Designing a minibinder against Streptomyces SsgB

The surface our binder covered on SsgB, a sporulation-specific cell division protein from Streptomyces, had two parts. The binder's strands met a patch of target strands and loops, while its helices lay mainly against a helical stretch near the target's C-terminus. Every structure and binding effect described here was inferred by computation, and none was measured.

The target sequence was: MSIVIEQPVEARLVAAAPRMPSIPATLHYDRRDPFAVRMTFPAPATLEGVEVCWTFSRELLAAGLKNAEGHGDVRVRPYGYDRTVLEFHAPEGTAVVHVRSGEVRRFLEATSELVPVGLEHLQLDLDHDLAELMRDAC

The 82-residue starting binder was: KKIRIYLKNGYVVFTEEALKDIKERLKKNPDYKEFLKEFKENNEELYSEIIEQLKEEDLSDEEIEIALFIFALILSKKSKKQ

The predicted pose of the binder on its target:
């Protein structure tokens, strides 16, 4: 059984300015995928009516609290003194949301207590993962 | 002391200590070389991008192989977004 960290966050959708509606999103961390975090948006809050999940680097999220980071599909930057901006770029369009930096920081602190940065490799079960991947590939 | 590989959705960072640990653990599992061969054959462009980044680091050929293995393993475990 794996240990998962989940942090509810209030995401404000910038594209609907000036109103910027709140979306009840969640940040997730699973030690079985120790380098990654996920951010999920519930089905009622998405244009397609289905749950949306973005998987991206824990290091990107952490660095994005302090400086603009990211060159690809996910970009993270600080905004003001208490907000963090996340940009999600997909072929169908770009979503830009604001979250409270304190909620992101609390999430990252919890993930670091579970799996310290720099020690993510210790969570890898190489024998199991290789056996599973080689079986599926054949 | 840190090796950073840039991806579309961020970057993955390894320490030299992680490379050493994985190298020691892989001595008992020769199947990883077949996994890398299959990864390269199925992901030629991505493989080339990763190798190009790793060659800019001061790493031996063996260390490059281990770093590539860690990265390939991580990618093989991830789900695509919907």
């Amino acid at each position: 059984m794996s240990i998962v960290i989940e942090q509810p966050v209030e995401a404000r959708l910038v594209a609907a300015a000036p109103r910027m509606p709140s979306i009840p999103a969640t940040l997730h961390y699973d030690r079985r995928d120790p380098f990654a975090v996920r951010m999920t948006f519930p089905a009622p809050a998405t244009l397609e009516g289905v749950e949306v999940c973005w998987t991206f680097s824990r290091e990107l999220l952490a660095a994005g609290l302090k400086n603009a980071e990211g060159h690809g599909d996910v970009r993270v930057r600080p905004y003001g003194y208490d907000r963090t901006v996340l940009e999600f770029h997909a072929p169908e369009g770009t979503a830009v949301v604001h979250v409270r930096s304190g909620e992101v920081r609390r999430f990252l602190e919890a993930t670091s207590e579970l799996v310290p940065v720099g020690l993510e490799h210790l969570q890898l079960d190489l024998d199991h993962d290789l056996a599973e991947l080689m079986r599926d590939a054949c | 002391k840190k090796i950073r590989i840039y991806l579309k959705n961020g970057y993955v960072v390894f320490t030299e200590e992680a490379l050493k640990d994985i190298k020691e653990r892989l001595k008992k599992n020769p199947d990883y070389k077949e996994f890398l061969k299959e990864f390269k054959e199925n992901n030629e462009e991505l493989y080339s991008e990763i190798i190009e980044q790793l060659k800019e680091e001061d790493l031996s050929d063996e260390e490059i192989e281990i770093a590539l293995f860690i990265f390939a393993l991580i990618l093989s475990k991830k789900s695509k977004k919907q």

Each round made one or more swaps in the running best, the top-ranked binder up to that point.

1. We began with N9W/F35Q. Binder loop residue N9 touched target F56 and hydrogen-bonded to the T55 and S57 backbone, while the binder's F35, in helix 2, lay against target L130, L133 and M134. The variant was predicted to be about as able to bind, so we kept the start. W9 traded the T55 bond for contact with target A36, and Q35 traded L130 for a bond to the M134 backbone. Gains and losses may have cancelled.

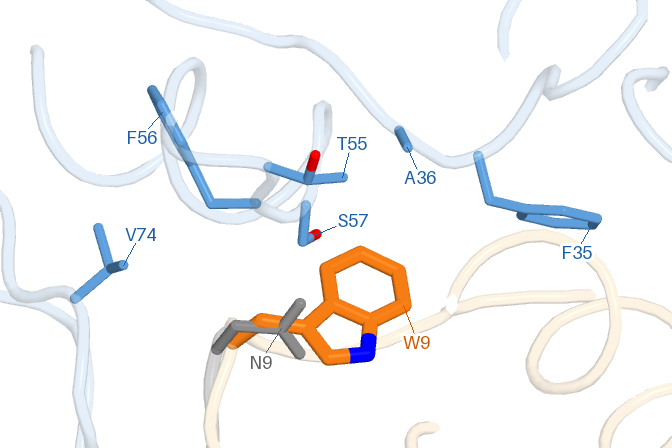
N9W near target A36, T55, F56 and S57, with the old side chain gray, the new one orange and target residues blue. Throughout, dashed lines are the polar contacts of just the one model drawn; the text goes by what most predictions agree on, which may be fewer bonds.

2. Next came Y6E/K78M. Y6, in strand 1, rested on target H71, and K78, in helix 4, grazed target D33 and A36. The prediction flagged this pair as probably tighter, and it became the running best. E6 hardly reached H71, but M78 settled against target A36, T55 and F56. Methionine plausibly suited that largely nonpolar patch, although this round could not separate the swaps.

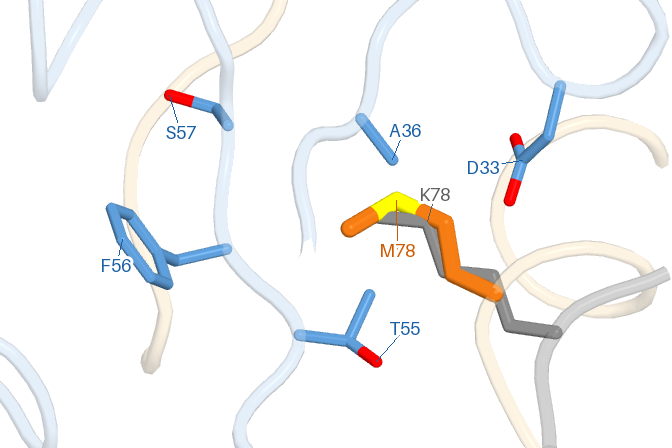
K78M beside target A36, T55 and F56.

3. In V12M/D21I, the strand 2 valine had touched target F35, and the helix 1 aspartate had touched target H121. With these swaps introduced, what we saw was looser predicted binding, and we dropped them. I21 still met H121, but M12 found no lasting partner. Losing the F35 contact may have mattered, though either swap could have been responsible.

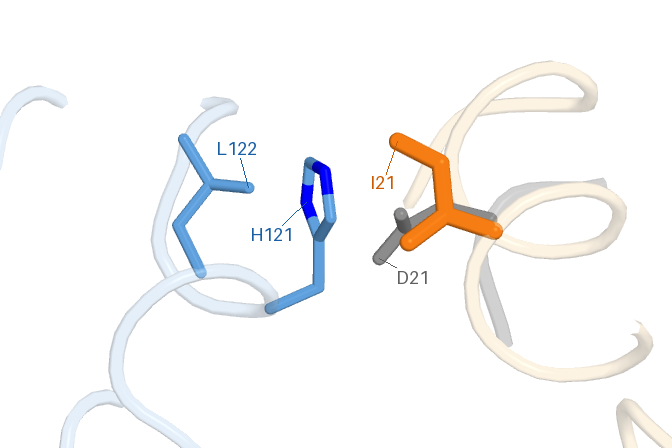
D21I beside target H121 and L122.

4. M78F/K81R changed helix 4, where M78 lay on target A36, T55 and F56, and K81 had no regular partner. The computed consequence was preserved binding, so the running best stood. F78 added target S57, and R81 made a backbone bond with target C53, but binder N9 lost target T55 and F56. The larger ring may simply have taken space from N9.

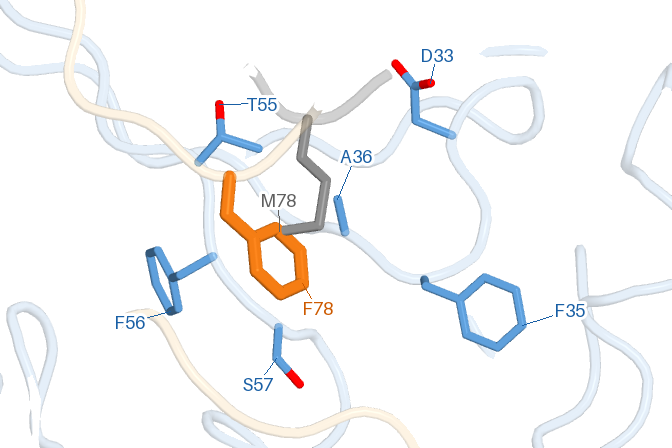
M78F among target A36, T55, F56 and S57.

5. V12F, on its own, replaced the strand 2 valine resting on target F35. This variant was predicted to be far better able to bind, and we carried it forward. F12 lay against target S57. Some contacts lapsed elsewhere, but hydrogen bonds appeared from binder E6, K8 and Y11 to target H71, V74 and E69, respectively. The ring probably helped seat the whole strand region.

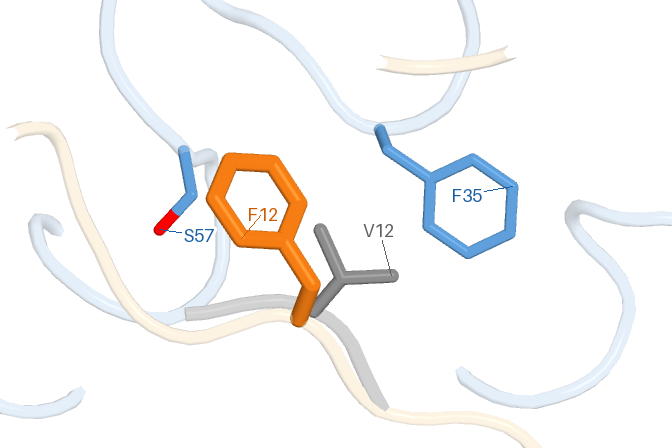
V12F beside target F35 and S57.

6. E38M changed a helix 2 glutamate that only brushed target M134. It was flagged as probably indistinguishable from the running best in modelled binding, and was not kept. M38 covered target M134 and A137, and binder K80 formed a salt bridge with target D136. Those additions did not explain the level result.

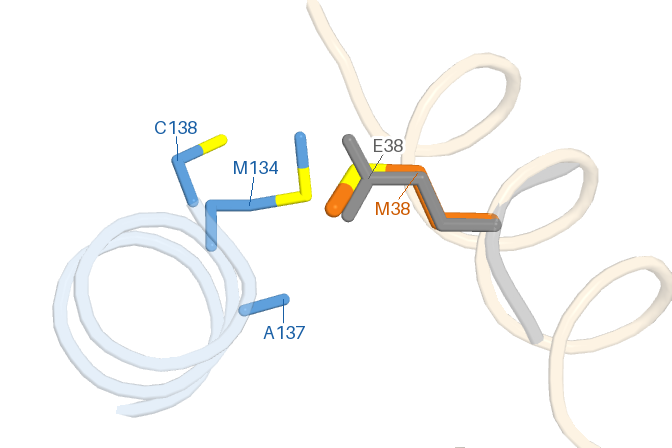
E38M near target M134, A137 and C138.

7. Then came Y11H/F12R/E38D. Y11, in strand 2, lay across target E59, L60, A63 and E69, with hydrogen bonds to S57, E69 and G70. Binder F12 touched target S57, and E38 skimmed target M134. Introducing all three gave far looser predicted binding, and we discarded them. The binder could not be placed reliably. Putting a charge where the F12 ring had been was one suspect, but no swap was isolated.

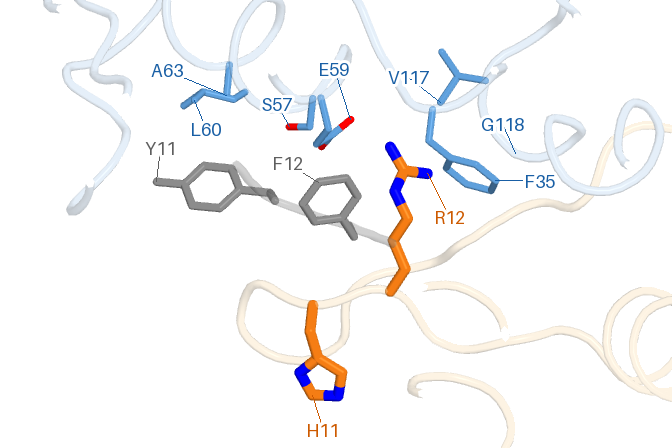
Y11H and F12R laid onto the earlier design's pose, near target F35, S57, E59 and L60.

8. Y32K replaced a helix 2 tyrosine in only glancing contact with target L130. The predicted consequence was greatly weakened binding, so Y32 stayed. No dependable bound arrangement emerged. So light a contact could hardly account for that; perhaps the ring supported the binder's own fold.

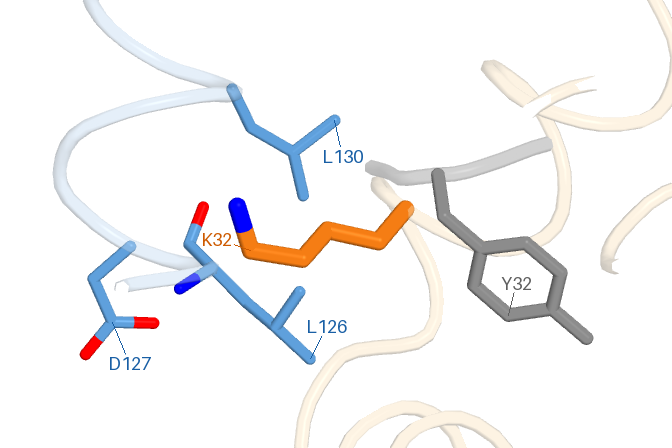
Y32K laid onto the earlier design's pose, near target L126, D127 and L130.

9. Y11F removed the hydroxyl from the strand 2 tyrosine, which bonded to target E69 and the G70 backbone. The variant was expected to be about as able to bind, and the running best was unchanged. F11 lost those bonds but kept its backbone bond to target S57 and its contact with E59, L60 and A63. The hydroxyl apparently contributed little, as often happens where water competes.

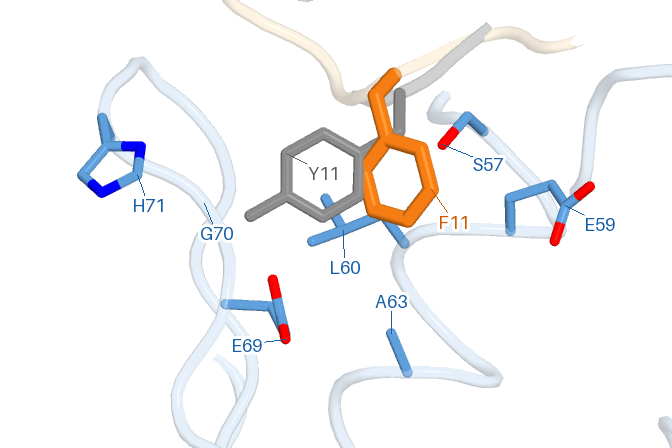
Y11F among target E59, L60, A63, E69 and G70.

10. F69M changed a helix 4 ring seated on target L126 and L130. The calculation flagged it as probably far looser than the running best, and we kept F69. There was no trustworthy complex to inspect. Methionine preserved the nonpolar character, so the leucines may have needed the ring's bulk and rigidity.

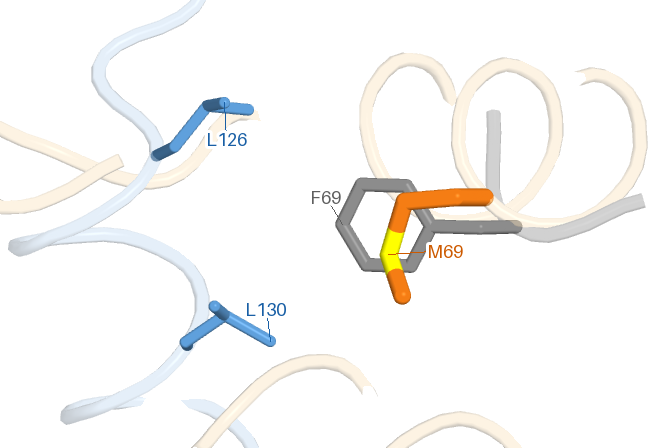
F69M laid onto the earlier design's pose, beside target L126 and L130.

11. E6Y restored the starting residue in strand 1, where E6 by now touched target H71 and hydrogen-bonded to it. With tyrosine back, we saw looser computed binding, so E6 remained. Y6 made no lasting contact, and binder N9 and Y11 lost target F56 and E69, respectively. This isolated position 6 and suggested that a carboxylate was the better partner for the histidine.

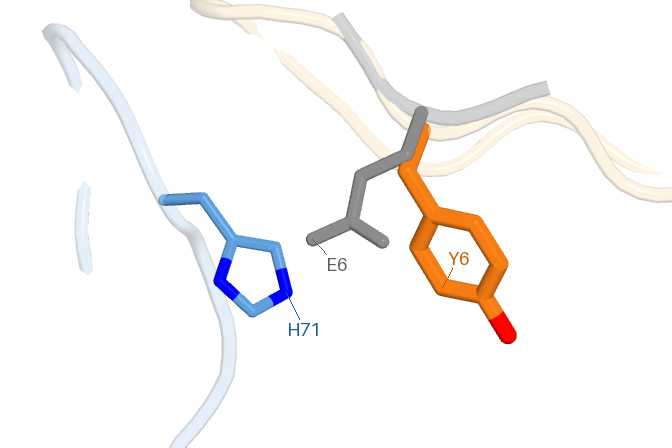
E6Y beside target H71.

12. I74L shifted a branch in the helix 4 side chain that leaned on target F35. The modelled consequence was weakened binding, and we kept I74. L74 still met that ring, now joined by binder F12 and F14, while binder Y11 lost target E69 and G70. Y11F had shed those same contacts at no predicted cost, so the contacts left this result unexplained.

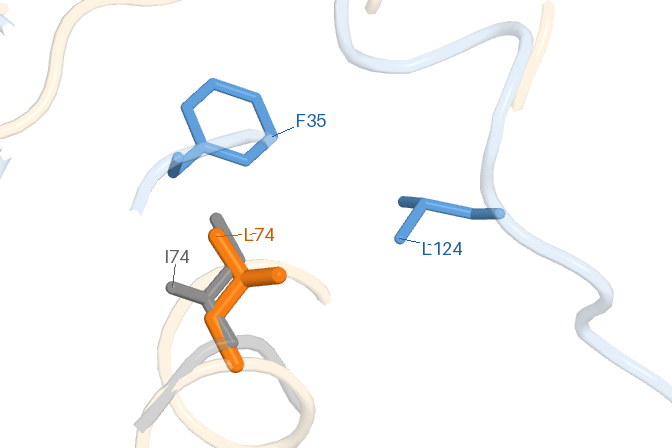
I74L near target F35 and L124.

13. F69Y added a hydroxyl to the helix 4 ring on target L126 and L130. The variant was predicted to be far less able to bind, and was set aside. Its position on the target was uncertain. Taken with F69M, this suggested a close-fitting, nonpolar site that accepted neither a flexible chain nor a polar tip.

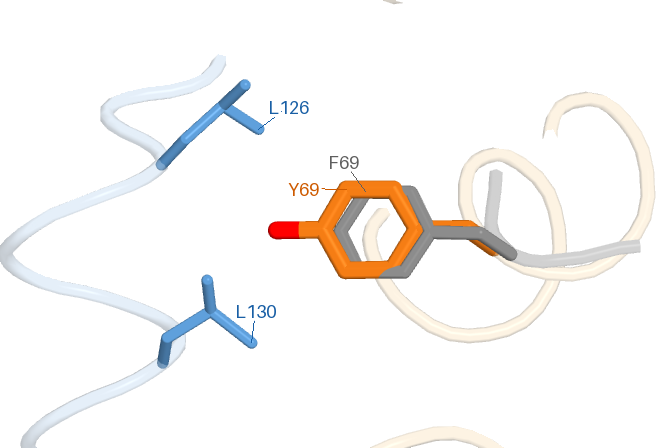
F69Y laid onto the earlier design's pose, beside target L126 and L130.

14. K77N shortened a helix 4 lysine that formed a salt bridge with target D129 and bonded to the backbone of target R32. It was flagged as probably looser in predicted binding, so K77 stayed. N77 kept only a hydrogen bond to D129, and the binder shifted. Lysine's charge and reach had probably tied those two target regions to the binder.

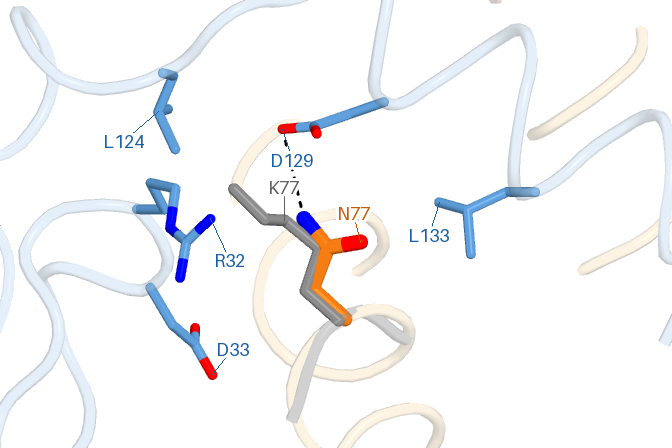
K77N near target R32, D33 and D129.

15. Y11E/K80I replaced the strand 2 ring lying over target E59, L60, A63 and E69, and a helix 4 lysine touching target L133 near the positive R135. Introducing the pair gave tighter predicted binding and a new running best. E11 kept the backbone bond to target S57 but sat near the like-charged E59. I80 kept L133, and binder F12 and F14 gained target F35. That packing, or relief of repulsion from R135, may have helped, but neither swap could be credited alone.

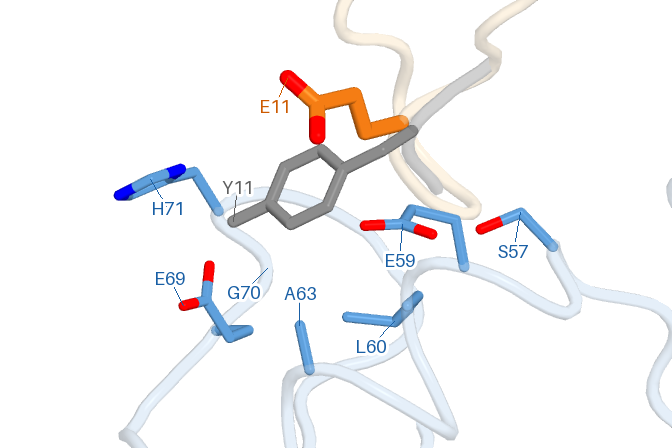
Y11E near target S57, E59, L60 and E69.

16. A18L enlarged a helix 1 alanine that sat against target H121. The expected consequence was much weaker binding, and we kept alanine. L18 still touched H121, and binder N9 lost its bond to target T55. That seemed too little to explain the drop; leucine may have crowded a tight space.

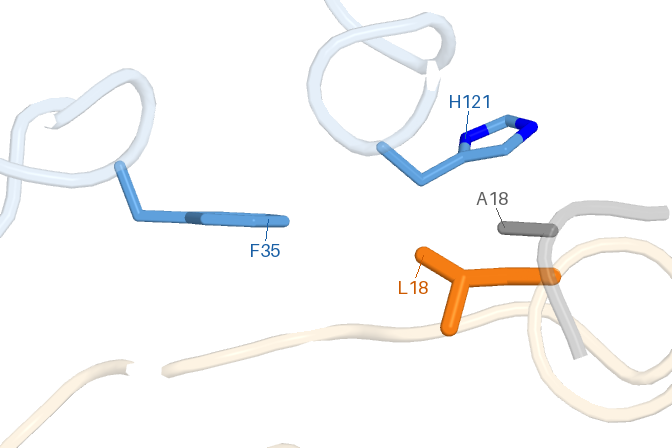
A18L near target F35 and H121.

17. In V13S/E38M/I80K, strand 2 residue V13 had scarcely reached target F35 and E59, while E38 in helix 2 touched target M134 and I80 in helix 4 touched target L133. The variant was predicted to be better able to bind, and became the running best. S13 hydrogen-bonded to target E59, M38 covered target M134 and A137, and K80 met target E132 and formed a salt bridge with D136. E38M alone had been neutral in an earlier background, so the polar contacts may have helped, though the credit could not be divided.

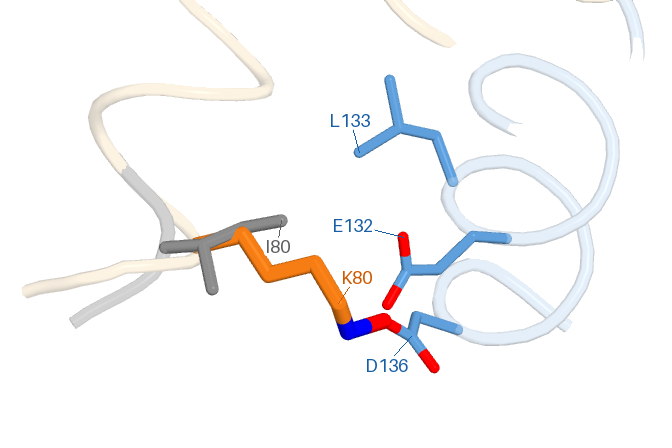
I80K beside target E132, L133 and D136.

18. R25F replaced a helix 1 arginine that lay on target L126 and bonded to the backbone of target H121 and L124. The prediction flagged it as probably far looser, so R25 stayed. F25 touched target L126, D127 and L130, but the backbone bonds vanished, binder L26 lost L126, and binder F69 lost both leucines. The ring seemed to displace useful packing while giving up a polar anchor.

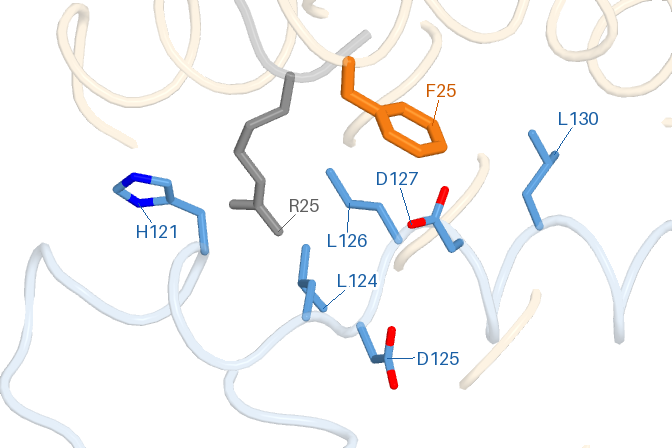
R25F among target H121, L124, L126, D127 and L130.

19. D21T/F69M/M78N altered helices 1 and 4. D21 had touched target H121, F69 target L126 and L130, and M78 target A36 and T55. With these introduced, we saw far looser computed binding, and the running best held. No reliable placement was found. F69M alone had done similar damage and might have sufficed here, leaving the other swaps unjudged.

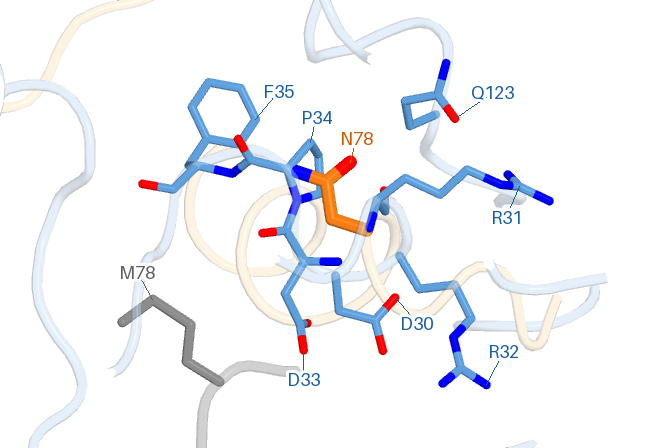
M78N laid onto the earlier design's pose, near target R32, D33, P34 and F35.

The best design overall came from round 17. It differed from the start by Y6E/Y11E/V12F/V13S/E38M/K78M and was predicted to bind far better, with a confidently modelled interface.

Its sequence was: KKIRIELKNGEFSFTEEALKDIKERLKKNPDYKEFLKMFKENNEELYSEIIEQLKEEDLSDEEIEIALFIFALILSKMSKKQ

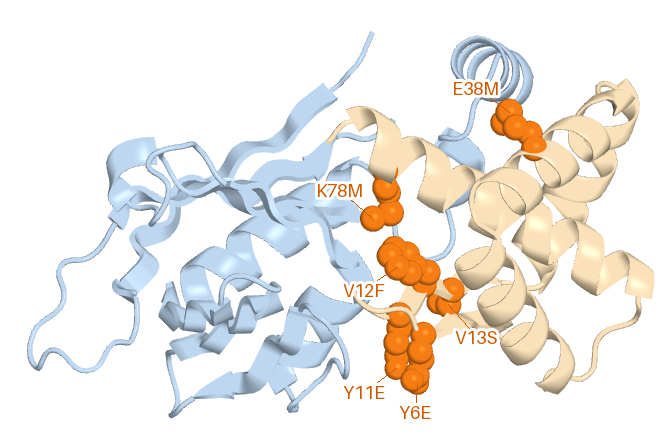
The whole final complex, with the target pale blue, the binder pale orange and side chains that differ from the start as orange spheres.

So what did this target want? Along the binder's strands, the predictions favored phenylalanine at 12, against target F35 and S57, and glutamate over tyrosine at 6, near target H71. Backbone bonds from binder positions 8, 9 and 11 held this edge, and position 11 did not require a ring. Serine at 13, facing target E59, and methionine at 78, over target A36 and T55, were favored only as parts of combined swaps.

Along the binder's helices, the predictions favored phenylalanine at 69 for target L126 and L130, isoleucine at 74 for target F35, a small residue at 18 against target H121, and tyrosine at 32. They also favored long, positive side chains: arginine at 25 to reach the target's backbone, and lysine at 77 to pair with target D129. They argued against enlarging position 18, putting lysine at 32, reshaping 69 or 74, shortening 77, or trading the hydrogen bonds at 25 for nonpolar bulk.